The binder in this story, a nanobody, covers a patch of its target made from one face of a helix, the strand residues beside it and a loop near the start of the chain. The target is a dodecin domain-containing protein from Actinomycetota; dodecins are small proteins best known for binding flavins. Everything here, structures and outcomes alike, is a model's prediction, and nothing was measured in a laboratory.

Target sequence: MHPTRLGHVEERRPSRVLRPGTMPGEEVVMSDYIERGAIKVIEVIGVSTESFEDAVHQAVAKAAESVRGITGIEVTNLSGQVRDGRISQYRAAVKLAFTVR

Starting nanobody sequence: DVQLVESGGGLVQPGGSLRLSCAYSGSTSSIVVMDWYRQAPGKERELVAGIAVYRGPYADSTNYADSVKGRFTISRDSAKNTVYLQMNSLKPEDTAVYYCNAKAVRSYRLYQYWGQGTQVTVSS

Predicted structure:
Amino acid sequence: MHPTRLGHVEERRPSRVLRPGTMPGEEVVMSDYIERGAIKVIEVIGVSTESFEDAVHQAVAKAAESVRGITGIEVTNLSGQVRDGRISQYRAAVKLAFTVR
Amino acid sequence: DVQLVESGGGLVQPGGSLRLSCAYSGSTSSIVVMDWYRQAPGKERELVAGIAVYRGPYADSTNYADSVKGRFTISRDSAKNTVYLQMNSLKPEDTAVYYCNAKAVRSYRLYQYWGQGTQVTVSS
């Protein structure tokens, strides 16, 4: 699993010059390659009074309380409650993937 | 982007203690999870402990692998941008390279970042 796609420490380019602010993140995607096994997917609706990005953050953080090893997310819907012409609550429906072991 | 620097590894006798540190910097408000993994020679990397990071005044939530429950404690000091792994009652089986991992949500996508690793050796 790790050696082929996750930027595994052993497969990273150790000769890469790494400095604070220059190290790129590795995107974790829902359809990441596995040779065998299963991927479990759950859906969580995150909510926020601040932004859609914070709503996604809350969904992922809440899922991580009970589900270890999240390997991907997909935001499937963004919606909001409106009051007085303003968005009063931001909602994000998020599918979260993890490998069943 | 997020940068992670581990420290605190070393050689310790069985039954001893160590505290690992992972200093994180960069786009830290995007971090949703910080984890400690370990990898012993010839074995797969395994998740040891994790901490879910909320924005705002909410308390973080922690979780542990069964093999370390009651012996290891993960914690975070947000003022120092540092995650700790307190390892007590260490056993030879805990010998491994320990890696800090952060997952961050940015632009509605999930990214992960790894530290360089720190060696922990538990031996007489």

Residues are numbered sequentially along each chain, not by an antibody scheme. In the starting model, the binder's CDR1 and CDR2 lie over the target's helix. Val32 rests on His57 and Val60, Tyr54 reaches Ala61, Lys62 and Glu65, and Arg55 forms a salt bridge with Asp54. CDR3 covers the rest: Tyr108 sits among Phe52, Glu53, Val56 and Val75, Leu110 meets Val28 and Ile73, and Arg109 pairs with Glu27. Each design below changes the parent sequence, meaning the best version so far.

What happens when two CDR1 residues and one CDR3 residue change together, as Ser30→Thr + Val33→Met + Leu110→Phe?

Result: this design is much less likely to bind, by the model, and the parent sequence stays. Ser30 and Val33 had only slight contact with the target's His57 and Ala64, while Leu110 lay against Val28 and Ile73 and shared a backbone hydrogen bond with Val28. The new complex has no reliable predicted structure. Larger side chains may fit poorly here, but the three mutations can't be separated.

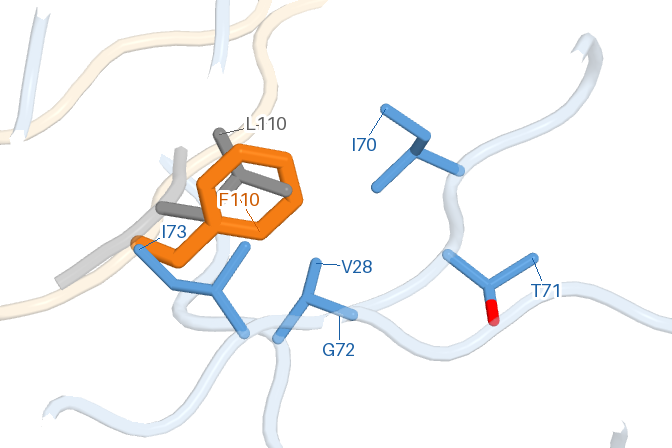
Close-up of Leu110→Phe, with the old side chain in gray, the new one in orange and the target's Val28, Ile70, Thr71, Gly72 and Ile73 in blue. Throughout, dashed lines are the polar contacts of just the one model drawn; a bond that most other predictions lack is treated as absent in the text.

Can CDR2 take a slightly bigger aliphatic side chain, Val53→Ile?

Result: predicted affinity is about the same, so the mutation is not carried forward. Residue 53 meets the target through its own backbone, which hydrogen-bonds to His57 before and after. That probably explains why one extra carbon matters so little. Elsewhere, Leu110 loses its contact with the target's Val28.

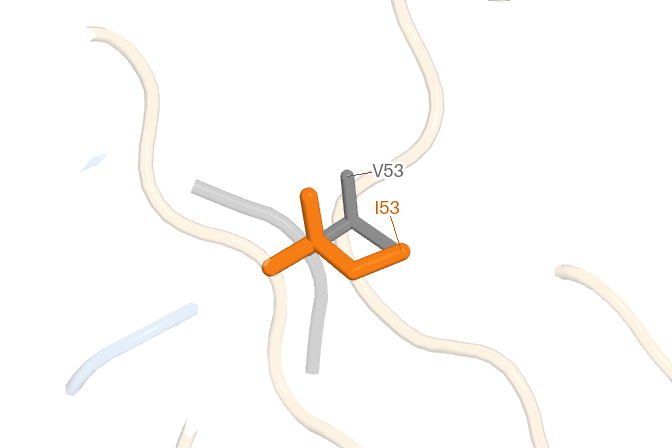
Close-up of Val53→Ile, where no target residue is close enough to be drawn.

How does the interface respond to a proline in CDR1 and two acids in CDR3, Ser30→Pro + Leu110→Asp + Tyr113→Asp?

Result: the model expects this design to reduce affinity by a large margin, and the parent sequence is kept. Leu110 had greasy neighbors in the target's Val28 and Ile73, and Tyr113 lay on Pro24 and Gly25. No dependable complex is predicted for the variant. A charged aspartate is a poor match for Val28 and Ile73, which may contribute, though no single mutation can be blamed.

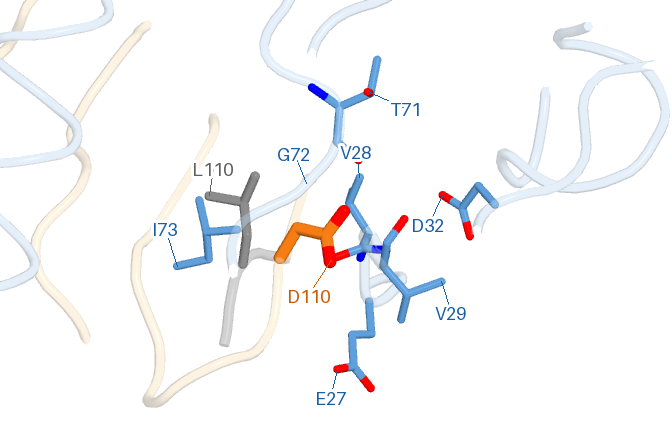
Close-up of Leu110→Asp, laid onto the earlier design's pose, with the target's Glu27, Val28, Val29, Asp32, Thr71, Gly72 and Ile73.

What if position 53 receives a large aromatic ring instead, Val53→Trp?

Result: this one is less likely to bind, by the model, and is dropped. The backbone hydrogen bond to His57 survives. Tyr54 gains contact with the target's Gln58, while Tyr108 loses Val75. The ring's bulk may strain the surrounding fit, but the listed contacts don't settle the matter.

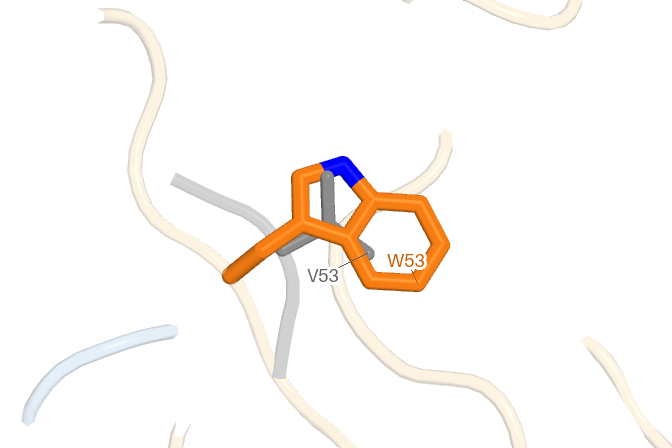
Close-up of Val53→Trp, where no target residue is close enough to be drawn.

Does Arg55 in CDR2 need its charge? The test is Arg55→Phe.

Result: the mutation is expected to reduce affinity, so arginine remains. In the parent sequence, Arg55 forms a salt bridge with the target's Asp54, and also hydrogen-bonds to His57 and lies against it. The phenylalanine variant has no trustworthy predicted pose. The likely reason is simple: phenylalanine carries no charge to pair with Asp54.

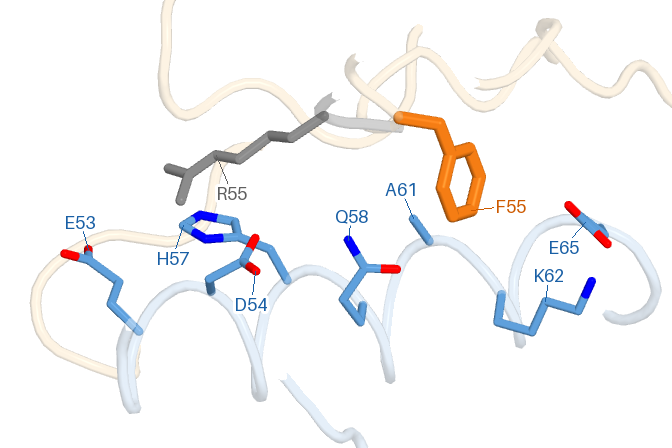
Close-up of Arg55→Phe, with the target's Glu53, Asp54, His57, Gln58, Ala61, Lys62 and Glu65.

What does one more carbon do in CDR1, with Val33→Ile?

Result: this design is expected to enhance affinity, and Ile33 joins the parent sequence. Valine had only slight contact with the target's Ala64; isoleucine rests on both Ala64 and Ile70. The longer greasy side chain plausibly fills space between these nonpolar residues. Val32 also gains Ala61, although Asp1, Tyr64 and Tyr108 each lose a contact.

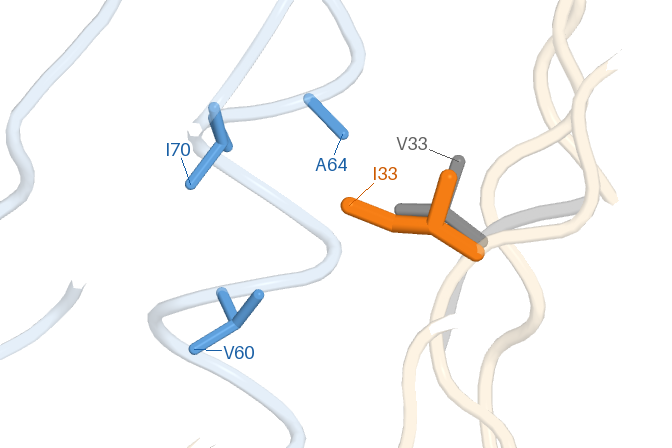
Close-up of Val33→Ile, with the target's Val60, Ala64 and Ile70.

Is there room for a negative charge late in CDR3, with Gln112→Asp?

Result: affinity is predicted to fall, and the mutation is discarded. Gln112 had shared a backbone hydrogen bond with the target's Glu26 and touched Val28. Aspartate instead sits near the target's Asp32, where like charges should repel. The pose shifts, Arg109 loses its salt bridge with Glu27, and Leu110 loses its backbone hydrogen bond with Val28.

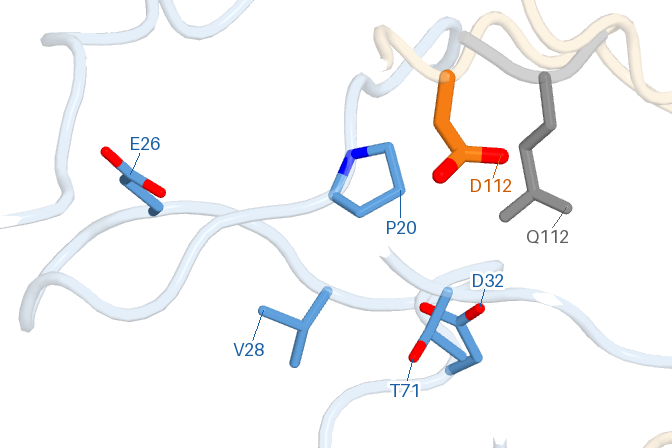
Close-up of Gln112→Asp, with the target's Pro20, Glu26, Val28, Asp32 and Thr71.

And if the same glutamine becomes greasy, as Gln112→Leu?

Result: the model rates this design more likely to bind, and Leu112 is carried forward. The backbone hydrogen bond with Glu26 remains, but the new side chain gains no listed contact of its own. The visible gains are at Tyr54, which now hydrogen-bonds to the target's Asp54 and touches His57 and Gln58. Since several other contacts disappear, the cause remains uncertain.

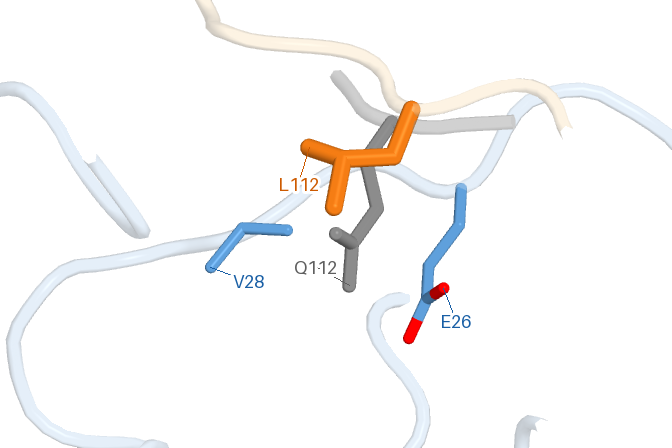
Close-up of Gln112→Leu, with the target's Glu26 and Val28.

Would a polar side chain suit the middle of the CDR1 contact, with Val32→Asn?

Result: it is less likely to bind, by the model, so Val32 stays. Asparagine does gain hydrogen bonds to His57, including one to its backbone, and keeps contact with His57 and Val60. It gives up Ala61, however, and in the shifted pose Tyr54 loses Asp54, His57 and Gln58. Those losses may outweigh the new hydrogen bonds.

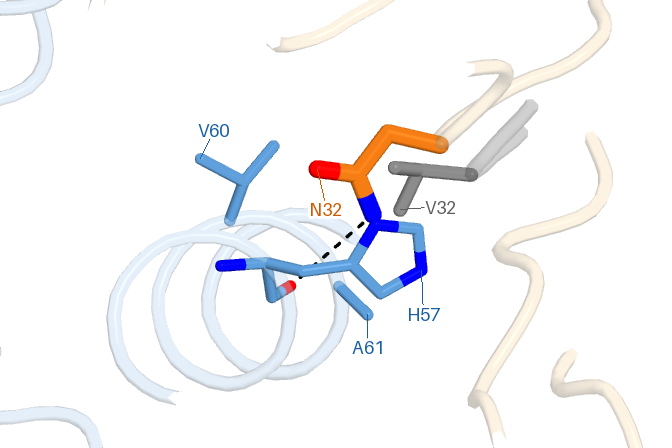
Close-up of Val32→Asn, with the target's His57, Val60 and Ala61.

What does the proline in CDR2 contribute? The mutation is Pro57→Leu.

Result: predicted affinity drops, and the proline is retained. Pro57 had only a light touch on the target's Gln58, and leucine makes no lasting contact at all. With so little contact to lose, the effect may come from swapping a rigid residue for a flexible one.

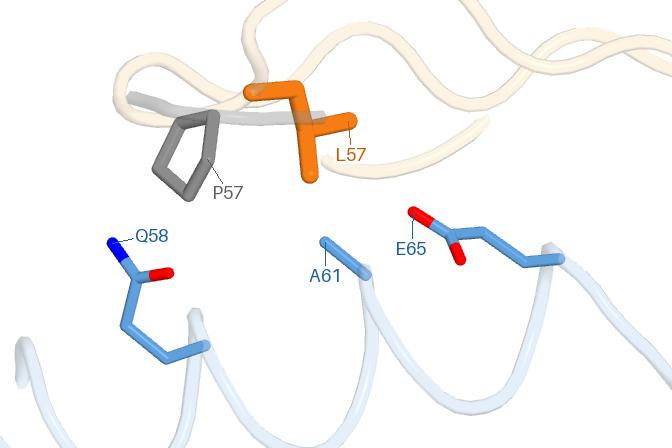
Close-up of Pro57→Leu, with the target's Gln58, Ala61 and Glu65.

How much change can CDR2 and CDR3 absorb at once, with Ala52→Gly + Tyr58→Glu + Leu110→Pro?

Result: this design is much less likely to bind, by the model, and the parent sequence is unchanged. Tyr58 had covered the target's Ala61 and Lys62, while Leu110 touched Thr71, Gly72 and Ile73 and kept its backbone hydrogen bond with Val28. No dependable pose replaces them. Proline's restricted backbone may disturb that hydrogen bonding, but the mutations' effects can't be told apart.

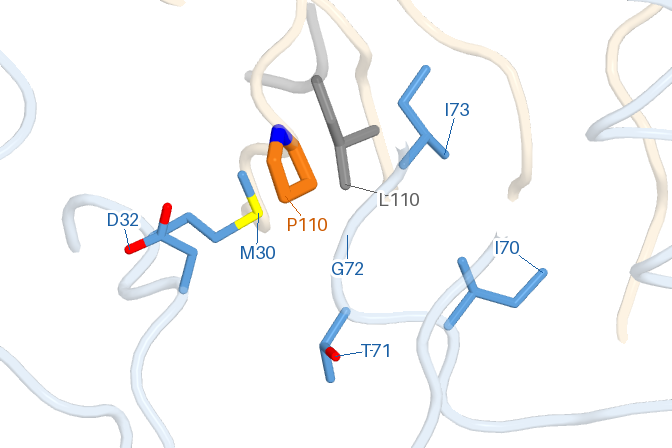
Close-up of Leu110→Pro, with the target's Met30, Asp32, Ile70, Thr71, Gly72 and Ile73.

Can an aromatic ring replace a positive charge at the edge of CDR3, with Arg106→Tyr?

Result: the swap is expected to reduce affinity, and Arg106 is kept. Both side chains only graze the target's Glu53. Tyr108 gains contact with Glu53 as the pose shifts, so the contacts alone don't explain the decline. Losing a positive charge near an acidic residue is one possible reason.

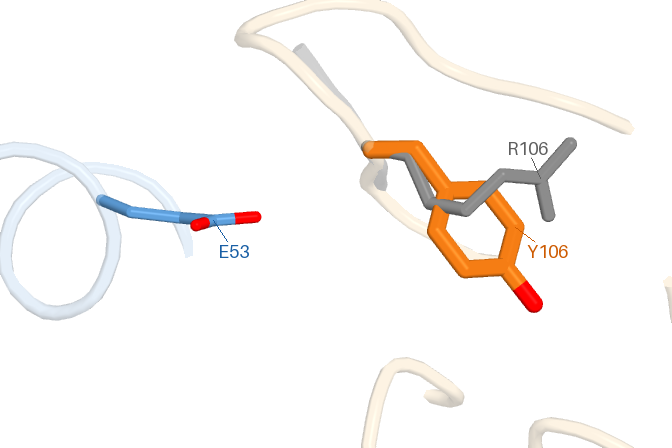
Close-up of Arg106→Tyr, with the target's Glu53.

What follows from changing CDR1 and both sides of CDR3 together, with Val32→Thr + Ser107→Arg + Tyr111→Trp?

Result: the model expects enhanced affinity, and all three mutations enter the parent sequence. Thr32 keeps Val32's contacts with His57, Val60 and Ala61 and adds a hydrogen bond to His57. Arg107 gains a backbone hydrogen bond to Glu53, where serine had made slight contact. Trp111 moves from Glu26 and Glu27 to Glu10. These new contacts fit the improvement, but credit belongs to the set.

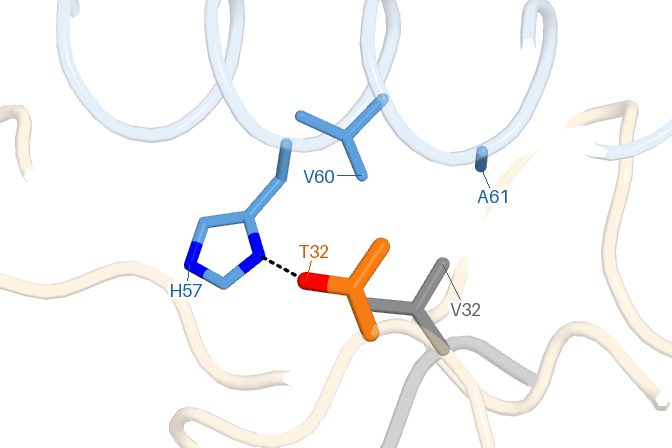
Close-up of Val32→Thr, with the target's His57, Val60 and Ala61.

Could more polar side chains replace three tyrosines, as Tyr54→Arg + Tyr58→Asn + Tyr108→Arg?

Result: this design is far less likely to bind, by the model, and none of it is kept. Arg54 forms a salt bridge with the target's Asp54, but the binder's Arg55 loses its own. Asn58 still touches Ala61 and Lys62. Arg108 gives up Phe52 and Val56, and a charged side chain probably suits that greasy area less well than tyrosine. The combination leaves each mutation's share unknown.

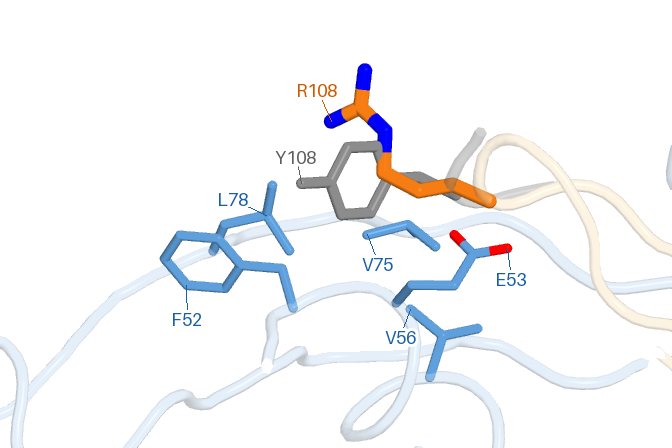
Close-up of Tyr108→Arg, with the target's Phe52, Glu53, Val56, Val75 and Leu78.

What if side chains are cut back at three contact points, with Tyr54→Asp + Tyr108→Ala + Leu110→Gly?

Result: predicted affinity falls sharply, so the larger residues remain. Tyr54 had engaged Asp54, His57 and Gln58; Tyr108 had covered Phe52, Glu53, Val56 and Val75; Leu110 had touched Ile70 through Ile73. The variant yields no reliable complex. Lost bulk is a reasonable explanation for the group, not for any one member.

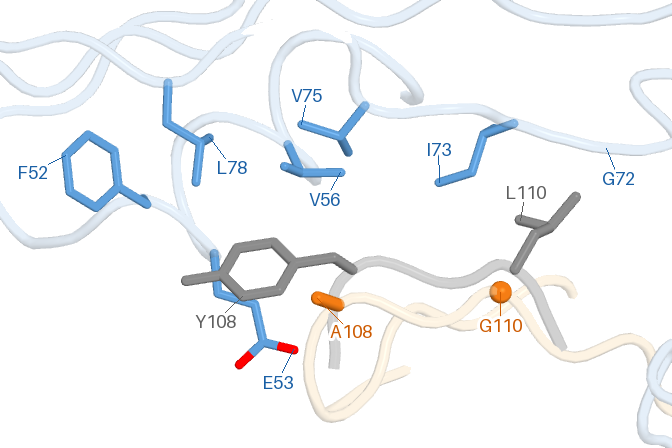
Close-up of Leu110→Gly and Tyr108→Ala, laid onto the earlier design's pose, with the target's Phe52, Glu53, Val56, Gly72, Ile73, Val75 and Leu78.

Does Arg107 matter by itself? Arg107→Ser restores the original residue while leaving Thr32 and Trp111 in place.

Result: the reversal is much less likely to bind, by the model, and Arg107 stays. Serine loses the backbone hydrogen bond to Glu53 and barely reaches that residue. The pose shifts, and Tyr54 loses its contacts with the target's Asp54 and Gln58. Arginine's positive charge may also favor the spot beside Glu53.

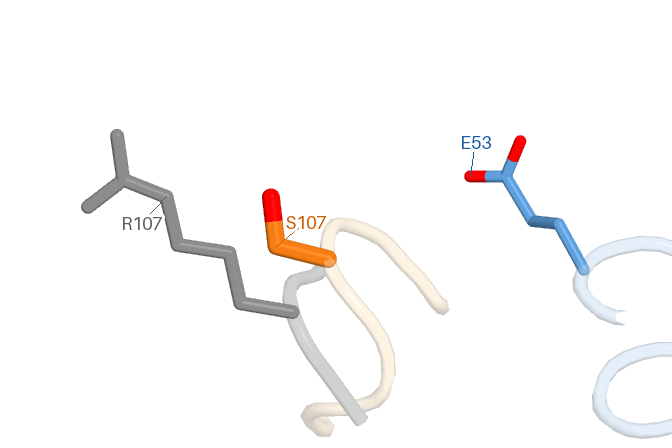
Close-up of Arg107→Ser, with the target's Glu53.

Can a compact, rigid residue stand in for the CDR2 tyrosine, with Tyr54→Pro?

Result: affinity is expected to decrease, and Tyr54 is retained. The hydrogen bond to the target's Asp54 disappears, leaving proline with light contact to His57, Gln58 and Ala61. Val53 and Arg55 gain hydrogen bonds to His57, but Arg55 loses its salt bridge with Glu50. Proline has neither tyrosine's aromatic ring nor its polar hydroxyl, a likely handicap here.

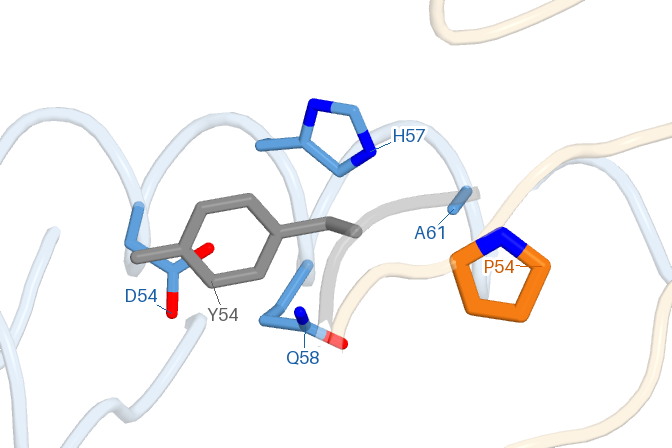
Close-up of Tyr54→Pro, with the target's Asp54, His57, Gln58 and Ala61.

How does position 32 handle a longer, nonpolar side chain, with Thr32→Met?

Result: this mutation is predicted to reduce affinity greatly, and Thr32 remains. Methionine still touches His57, Val60 and Ala61 but loses threonine's hydrogen bond to His57. The pose shifts too, costing Tyr54 its contacts with the target's Asp54 and Gln58. Methionine's extra length may be what upsets the fit.

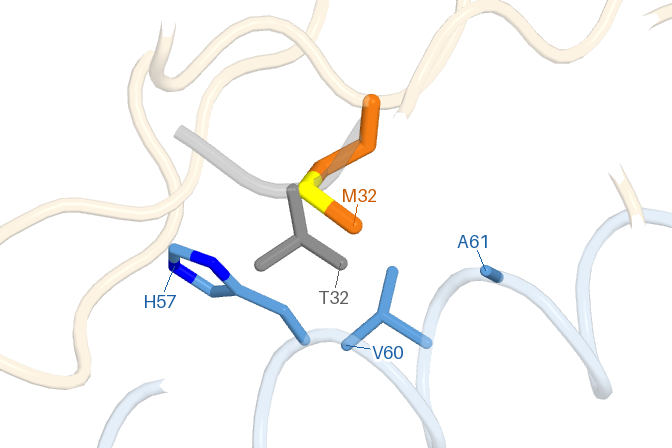
Close-up of Thr32→Met, with the target's His57, Val60 and Ala61.

The best design overall is therefore the parent sequence carrying Val32→Thr + Val33→Ile + Ser107→Arg + Tyr111→Trp + Gln112→Leu. The model considers it far more likely to bind than the starting nanobody.

Best design sequence: DVQLVESGGGLVQPGGSLRLSCAYSGSTSSITIMDWYRQAPGKERELVAGIAVYRGPYADSTNYADSVKGRFTISRDSAKNTVYLQMNSLKPEDTAVYYCNAKAVRRYRLWLYWGQGTQVTVSS

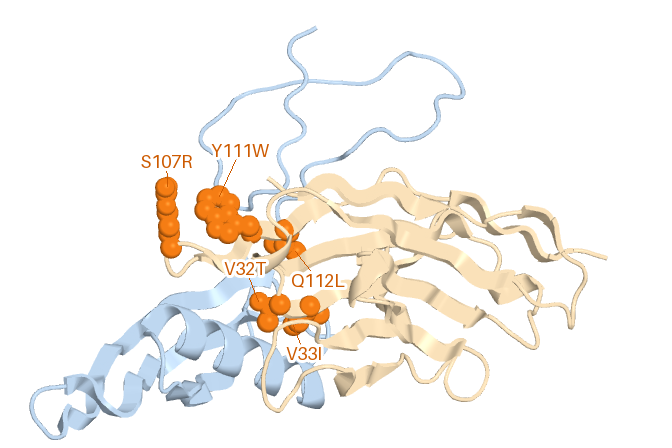
The whole complex, with the target in pale blue, the binder in pale orange and the side chains that differ from the start shown as orange spheres.

What does this target want from a binder? Along the helix, the predictions favor a compact side chain at position 32, close to His57, Val60 and Ala61. Threonine works there as part of a successful set, while asparagine and methionine each do worse in their own backgrounds. Next door, isoleucine at 33 suits the nonpolar surface around Ala64.

CDR2 calls for arginine at 55, facing the acidic Glu50 and Asp54, and tyrosine at 54, which combines an aromatic ring with a hydrogen bond to Asp54. Phenylalanine at 55 and proline at 54 both lower the prediction. Position 53 tolerates isoleucine but not tryptophan, and proline is favored at 57.

In CDR3, arginine is favored at 107 beside Glu53, and at 106 over tyrosine. Leucine at 112 beats glutamine, whereas aspartate, near the target's Asp32, does worse. Tyr108 and Leu110 cover greasy ground around Phe52, Val56 and Ile73. Replacing them always accompanies a sharp predicted loss, but only in combinations, so their individual importance is likely rather than shown. Trp111 likewise succeeds only as part of a set.

The main things to avoid are acids close to the target's own acidic residues, the loss of Arg55's positive charge, and oversized side chains at positions 32 and 53.